# Redesigning a minibinder for a peptidase C39 domain

The target was a peptidase C39 domain-containing protein from the Microgenomates group.

Target sequence: MKEIAQMSALGCGVACTASILGMSYQEAEILFLDGRRKAKEIGFYCREIVEVLARAGLDYDYKLIEEIPGNLEFVSGDIVFLKKSEKYPNGHYLLREGWNRWMDPWYNFPNEDRKAGSIRDLPEEPIYIIYPVDTYRRNLRQKKN

Starting binder: MISSTRRNGSIYYYVLAPREEGEATLAALKKAEAANPRLKVDETPEPGASFDDYVMYSAEEKQ

The two are predicted to dock like this:
């Protein structure tokens, strides 16, 4: 997967989507309804990312991590959403590249000449996972209720 | 704001609204549900990233 920098302050989810789909940030941004404005001003729900990936033919879903039974093992192509913090007041999306590696669409935060980079440890607690639907990951298929 | 996507023989609609408009948005969706027997509105807001100022509702229209 190509590492893609976000081009807007709330565009981390767009960058993760672009990386999965093998397209530019700008190409991915137009796949989101009102994507340019939302990337600047609002951000994106996990559901919005799932639906863009579905329209591109990729079967993804999302889940609150605290509802996942047992140990969660991340695989390439997973996206996490980090909890709100002083650094990320609106949260932050990162893409699992592979073993022990995450693509951070704003690696050089807070520099506005934004660059993507690879990190090993998540800078905040992940609260949502956006994942490819797969039969081998049983703990992601179970509902808590 | 309304988006839609087609998958698995259905059209899924997602409406993102400021939180203060949430009740009116859900009411409009329920009115549309009453007028269209293929439409099913989910009255539970989408759980999502913490956009405290917004709410998202969804509906499925079967084909």
């Amino acid at each position: 997967m190509k590492e893609i920098a976000q081009m807007s302050a709330l565009g981390c989810g767009v960058a993760c989507t672009a990386s999965i789909l093998g397209m530019s940030y700008q190409e991915a941004e137009i796949l989101f309804l009102d994507g340019r404005r939302k990337a600047k001003e609002i951000g994106f729900y996990c559901r919005e990312i799932v639906e863009v990936l579905a329209r591109a033919g990729l079967d993804y879903d999302y889940k609150l991590i605290e509802e996942i039974p047992g140990n969660l093992e991340f695989v390439s192509g997973d996206i996490v959403f980090l909890k709100k913090s002083e650094k990320y007041p609106n949260g932050h999306y990162l893409l699992r590249e592979g073993w022990n590696r995450w693509m951070d669409p704003w690696y050089n935060f807070p520099n506005e000449d934004r660059k993507a980079g690879s990190i090993r440890d998540l800078p905040e607690e992940p609260i949502y996972i956006i994942y490819p639907v797969d039969t081998y990951r049983r703990n992601l298929r179970q509902k808590k209720n | 704001m309304i988006s839609s996507t087609r998958r698995n023989g259905s059209i899924y609609y997602y409406v993102l609204a400021p939180r203060e408009e949430g009740e009116a948005t859900l009411a409009a969706l329920k009115k549309a549900e009453a007028a269209n027997p293929r439409l099913k509105v989910d009255e539970t807001p989408e759980p999502g990233a913490s956009f405290d100022d917004y709410v998202m509702y969804s509906a499925e229209e079967k084909q």

Every structure and outcome here was predicted by computer, with nothing measured in a lab.

## 1. Y14Q

Introducing Y14Q into the binder left its predicted affinity about the same. The replacement traded an aromatic ring on the second strand for a polar amide. Neither version could be placed reliably on the target, so the starting design remained the parent sequence, the best so far and the basis for the next mutant.

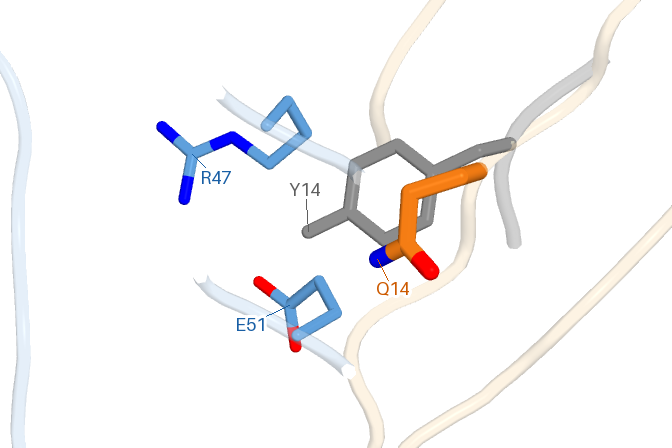
Y14Q near target Arg47 and Glu51, with the old side chain in gray, the new one in orange and target residues in blue. In every panel, a dashed line is a polar contact in that particular model; the text counts only contacts that most of the models share.

## 2. R7Q

When the binder took on R7Q, the result was a loss of predicted binding. The first strand gave up a positive charge, but with no trustworthy placement before or after, contacts could not explain the decline. The binder kept Arg7.

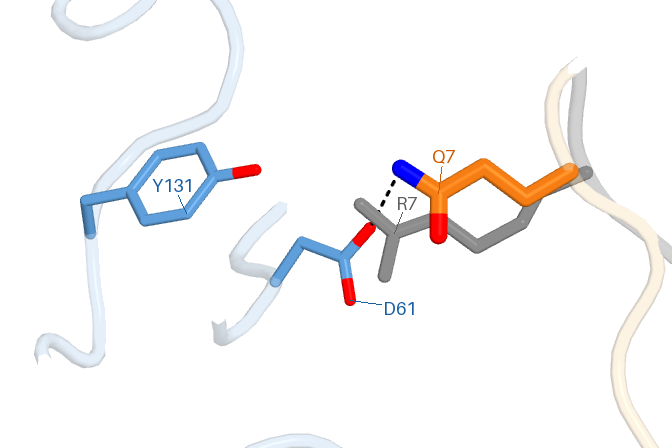
R7Q near target Asp61 and Tyr131, with the old binder overlaid on the new pose.

## 3. P47F

As a result of P47F, computed affinity decreased. A binder loop exchanged proline, which restricts the backbone, for a bulky aromatic residue. The binding mode remained uncertain, leaving the cause unclear, and the mutant was dropped.

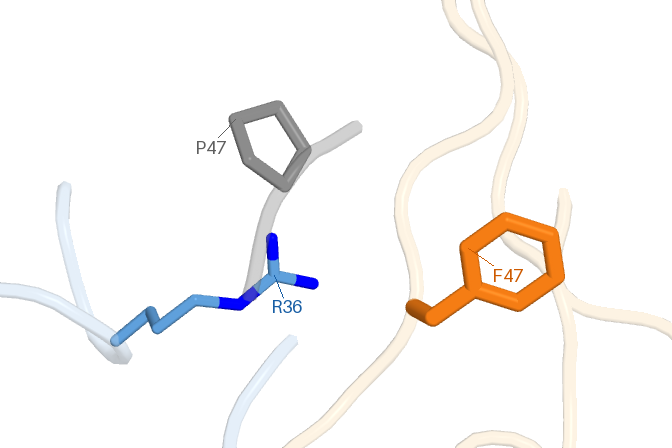
P47F near target Arg36, with the old binder overlaid on the new pose.

## 4. P47I and V55A

Swapped into the parent sequence, P47I and V55A impaired modelled binding. One put a branched side chain in the loop, and the other shortened a side chain on the fourth strand. There were no dependable contacts to compare and no way to separate the two effects. Neither was kept.

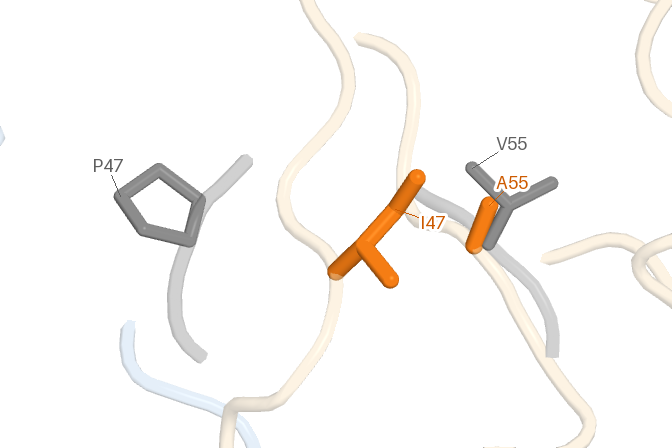
P47I and V55A, with the old binder overlaid on the new pose and no target residue close enough to draw.

## 5. S50M

The S50M replacement helped predicted binding, and this mutant became the parent sequence. With methionine in place of a small, polar loop serine, the binder now had a well-defined position. Its Met50 nestled among target Leu10, Cys12, Gly43, Phe44, Phe81, Asn90 and Tyr93. A long, flexible, nonpolar side chain suits a pocket lined with aromatic rings, and it probably supplied an anchor that serine could not.

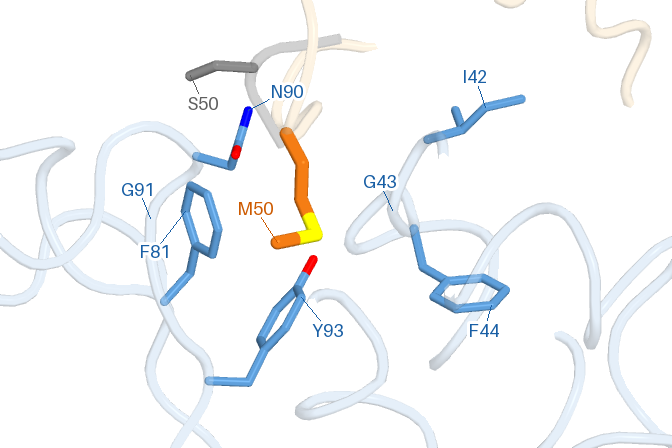
S50M among target residues including Phe44, Phe81 and Tyr93, with the old binder overlaid on the new pose.

## 6. S4K and G48A

Introducing S4K and G48A sharply decreased predicted affinity. In the parent sequence, Ser4 on the first strand only grazed target Arg55, while the loop backbone at Gly48 hydrogen-bonded to target Tyr128 and the backbone of target Cys46. The mutant had no reliable placement and was discarded. Alanine may have disturbed the loop's fit, though the added lysine could also have mattered.

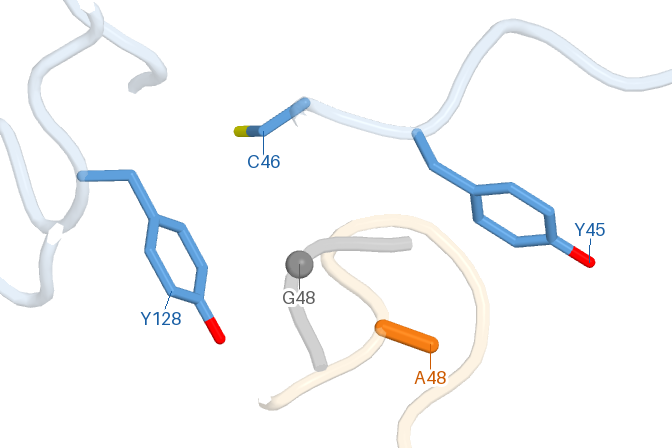
G48A beside target Tyr45, Cys46 and Tyr128.

## 7. E46L and G48P

Giving the binder E46L and G48P brought a large loss of modelled binding. In the loop, binder Glu46 had rested against target Tyr45 and Arg47, forming a salt bridge with that arginine and a hydrogen bond with target Tyr62. Leucine's side chain can make neither bond, and proline lacks glycine's backbone NH. The complex became uncertain, and the pair was set aside.

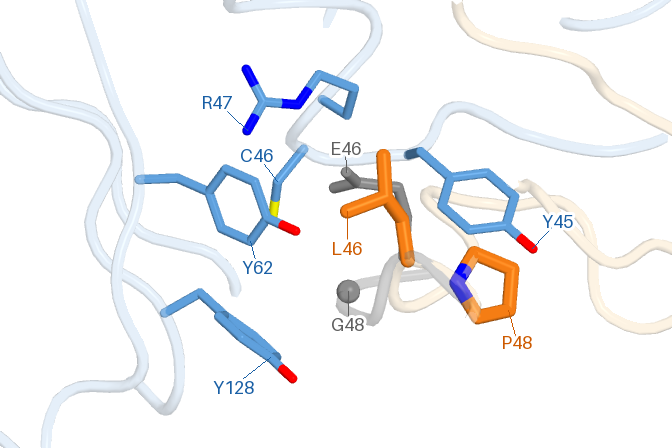
E46L and G48P overlaid on the earlier design's pose, near target Tyr45, Cys46, Arg47, Tyr62 and Tyr128.

## 8. G48P

With G48P alone, expected affinity fell steeply. The binder again lacked a convincing position, and the parent sequence stood. In this background, proline may have disrupted the backbone hydrogen bond between binder Gly48 and target Cys46.

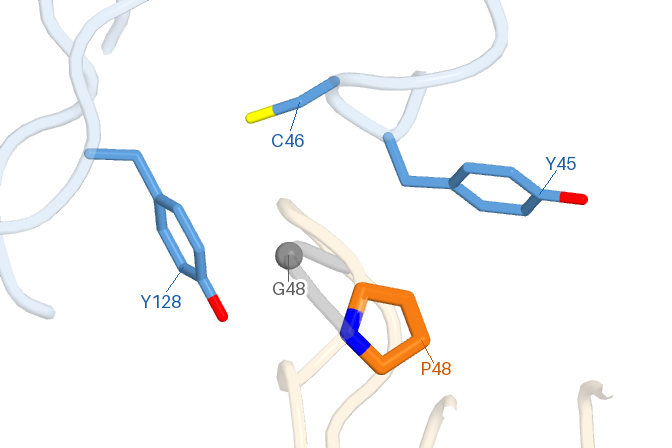
G48P beside target Tyr45, Cys46 and Tyr128.

## 9. E46L

The E46L replacement by itself hurt predicted binding, though less severely than G48P had. It left no dependable binding mode and was not retained. The binder's glutamate probably suited this spot because it could both pair with positively charged target Arg47 and accept a hydrogen bond from target Tyr62.

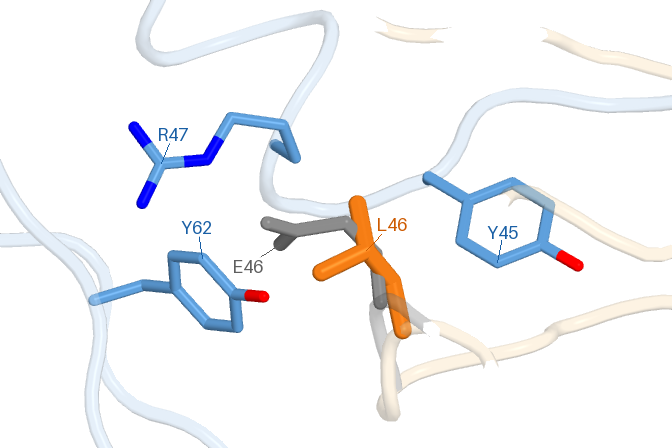
E46L beside target Tyr45, Arg47 and Tyr62.

## 10. E43D and G48P

Placed together in the parent sequence, E43D and G48P greatly boosted predicted binding, and both were carried forward. Binder Pro48 gave up glycine's backbone bond to target Cys46, kept the one to target Tyr128, and leaned against target Tyr45. Binder Ala49 now touched target Phe81, binder Thr5 packed against target Arg55, and the backbone of binder Met50 bonded to target Asn90. Binder Leu16 lost touch with target Tyr45.

Loop position 43 of the binder made no lasting target contact as either glutamate or aspartate, so the contacts did not explain the reversal from G48P alone. Perhaps the shorter acid helped the loop accommodate proline. E43D was not tested separately, so the gain belonged to the pair.

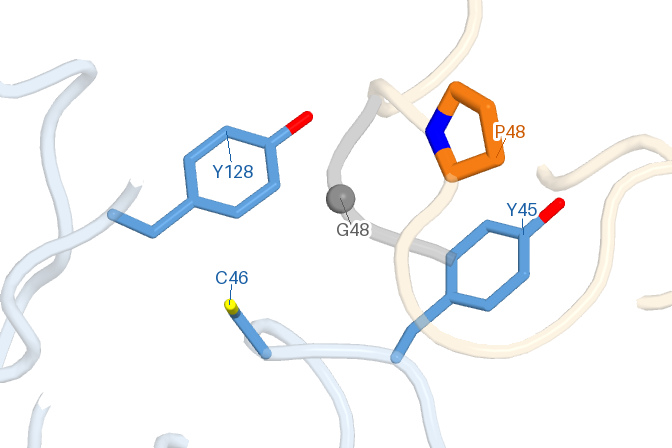
G48P with target Tyr45, Cys46 and Tyr128.

## 11. F51N

Introducing F51N increased computed affinity, giving a new parent sequence. In the binder loop, Phe51 had lain across target Ile42, Gly43, Phe44 and Tyr45. Asn51 still touched target Ile42, and added a backbone-to-backbone hydrogen bond with it and another bond to the backbone of target Glu41. This stretch of exposed backbone apparently suited a small polar partner better than a ring.

Elsewhere, binder Pro47 gained a backbone bond with target Cys46, binder Pro48 settled against the same cysteine, and binder Leu16 returned to target Tyr45. Binder Thr5 and Tyr14 lost their contacts with target Arg55 and Glu51, respectively.

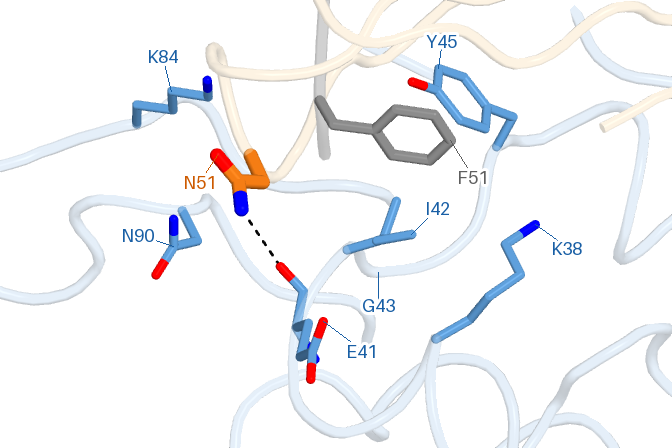
F51N among target residues including Glu41, Ile42, Gly43 and Tyr45.

## 12. A49W and M56F

When the binder took on A49W and M56F, predicted binding suffered badly. The loop backbone at binder Ala49 had bonded to target Lys84, and Met56 on the binder's fourth strand had lain against target Tyr45 and Glu48. The mutant could not be placed with confidence and was dropped. Either new aromatic side chain might have crowded the interface.

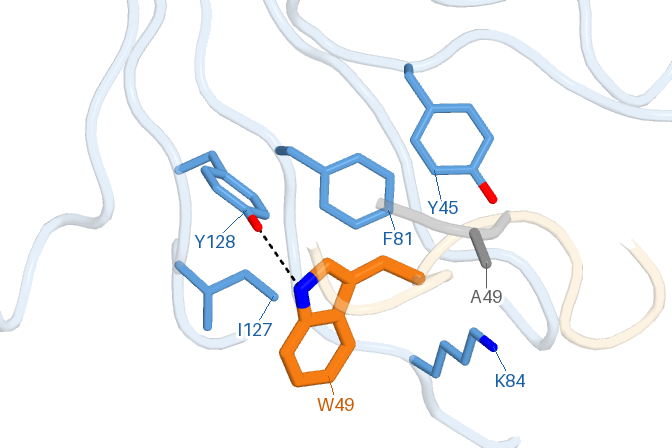
A49W near target Tyr45, Phe81, Lys84, Ile127 and Tyr128.

## 13. P47I

As a result of P47I, modelled affinity decreased, so proline stayed. Binder Ile47 still touched target Tyr128, but lost proline's contact with target Tyr62 and its backbone bond with target Cys46. Proline's ring probably held the loop in a useful shape, which would also fit the earlier decline with phenylalanine.

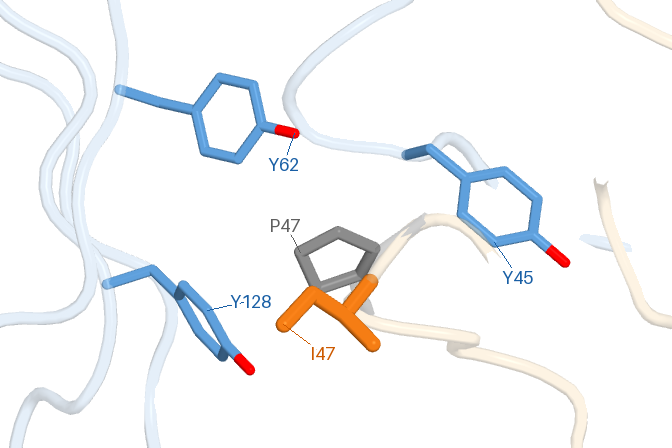
P47I beside target Tyr45, Tyr62 and Tyr128.

## 14. L16F and N51D

Swapped into the parent sequence, L16F and N51D severely impaired expected binding. Leu16, on the binder's second strand, had rested on target Ile42 and Tyr45, while binder Asn51 had bonded to the backbone of target Glu41. Phenylalanine may have been too bulky, or aspartate, negatively charged and lacking an amide donor, may have sat poorly beside that glutamate. No reliable complex emerged to distinguish these ideas, and neither replacement was kept.

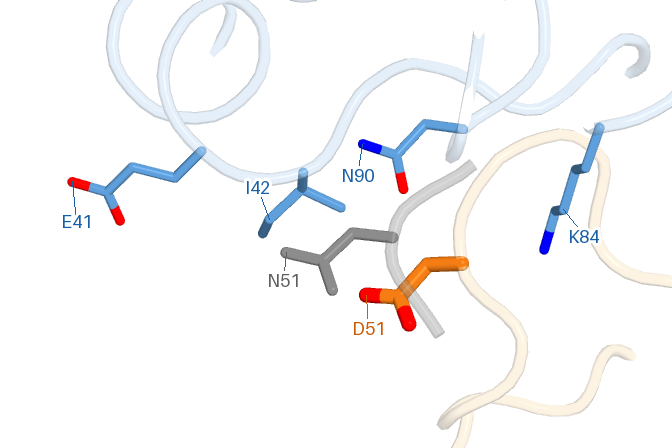
N51D near target Glu41, Ile42, Lys84 and Asn90.

## 15. D52L

The D52L replacement hurt predicted binding greatly and was rejected. Asp52 in the binder loop had formed a salt bridge with target Lys84, which leucine merely brushed. Backbone bonds from binder Pro47 to target Cys46 and from binder Met50 to target Lys84 also vanished. New contacts, including a salt bridge between binder Glu46 and target Arg47, did not compensate, suggesting that the original charge pair helped secure the whole loop.

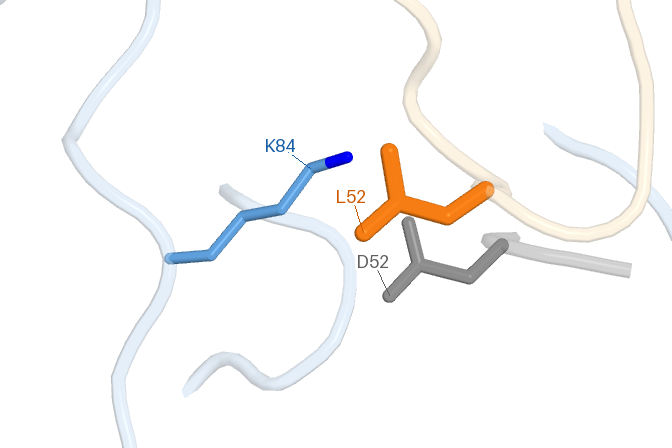
D52L beside target Lys84.

## 16. M50F

Introducing M50F sharply lowered computed affinity. Binder Phe50 touched target Gly43, Phe44 and Tyr45, but lost methionine's contacts with target Phe81 and Tyr93 and the backbone bonds to target Lys84 and Asn90. Backbone pairing with target Ile42 and Cys46 disappeared too. The rigid ring probably could not reach into the pocket as a flexible chain could, and the binder kept Met50.

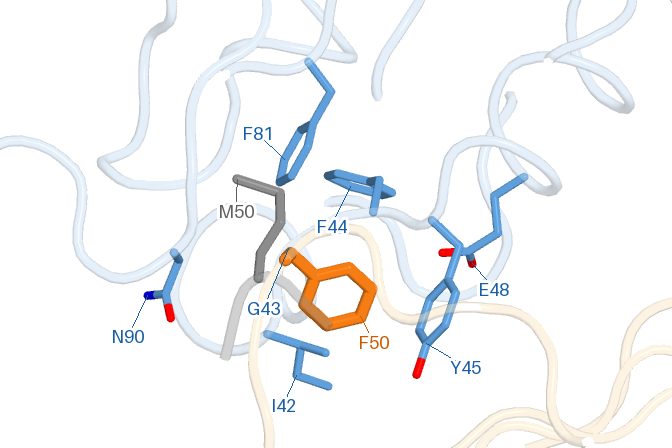
M50F among target residues including Gly43, Phe44, Tyr45 and Phe81.

## 17. I2V

Giving the binder I2V produced essentially no change in predicted binding. Both isoleucine and the smaller valine only skimmed target Leu33 from the first strand, so there was probably little to gain or lose. The parent sequence stayed as it was.

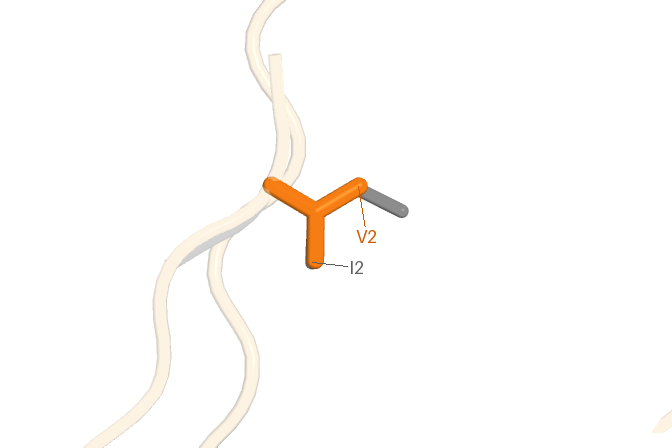
I2V, with no target residue close enough to draw.

## 18. M50D

As a result of M50D, expected affinity plunged. Binder Met50 had been seated against target Phe44, Phe81 and Tyr93, whereas the mutant had no well-defined position and was discarded. Burying a short, charged side chain among those rings would likely cost its hydration while filling little of the pocket.

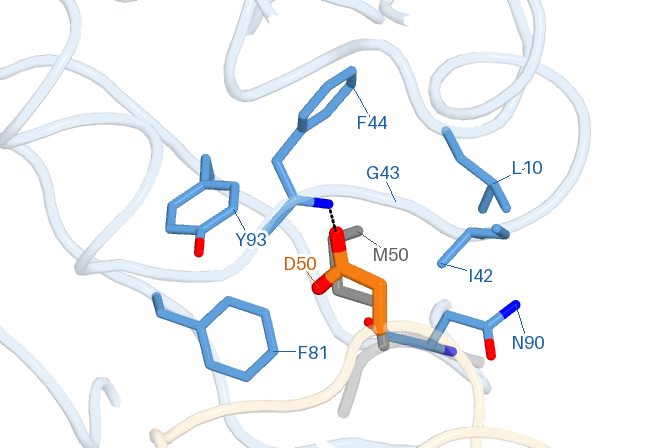
M50D among target residues including Leu10, Phe44, Phe81 and Tyr93.

## 19. L16R

Placed in the parent sequence, L16R strongly impaired modelled binding and was not kept. Binder Arg16 retained leucine's contact with target Ile42, but left target Tyr45 and pressed against target Lys38, bringing two positive charges together. Binder Met50 also lost its backbone bond to target Asn90, and binder Met56 its contact with target Glu48. Repulsion and lost packing probably outweighed gains elsewhere, including a salt bridge from binder Glu46 to target Arg47.

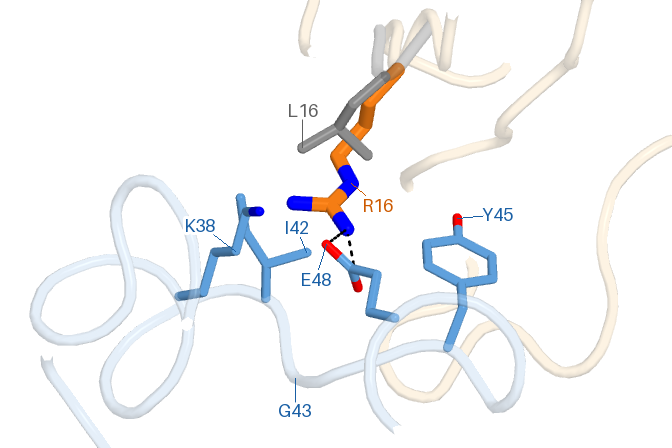
L16R near target residues including Lys38, Ile42 and Tyr45.

## The final design

The best design was mutant 11, carrying E43D, G48P, S50M and F51N. It was predicted to bind far better than the starting design, with a confidently modelled interface.

Final binder: MISSTRRNGSIYYYVLAPREEGEATLAALKKAEAANPRLKVDDTPEPPAMNDDYVMYSAEEKQ

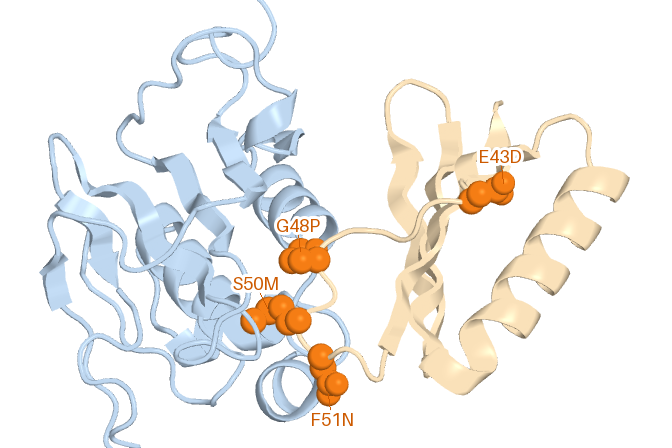
The final complex, with the target in pale blue, the binder in pale orange and side chains that differ from the start as orange spheres.

## What this target wants from a binder

The predictions favored an interface carried by the binder loop from Glu46 to Asp52. At its center, position 50 called for a flexible, nonpolar methionine against target Phe44, Phe81 and Tyr93, where serine, phenylalanine and aspartate all did worse. Beside it, the preferred residues were asparagine at 51, bonding to the backbone of target Glu41 and Ile42, and aspartate at 52, pairing with target Lys84.

Earlier in the loop, the predictions favored glutamate at 46, near target Arg47 and Tyr62, and proline at 47, against target Tyr62 and Tyr128. Proline at binder position 48 was favored only together with Asp43. Outside the loop, binder Leu16 offered a nonpolar partner to target Ile42 and Tyr45, and binder Arg7 formed a salt bridge with target Glu51.

The predictions argued against a positive charge near target Lys38, leucine in place of the acids at binder positions 46 and 52, and changes that broke the loop's backbone bonds without compensation. Aromatic bulk at binder positions 16, 49 and 56 also looked risky, although it was tested only in double mutants.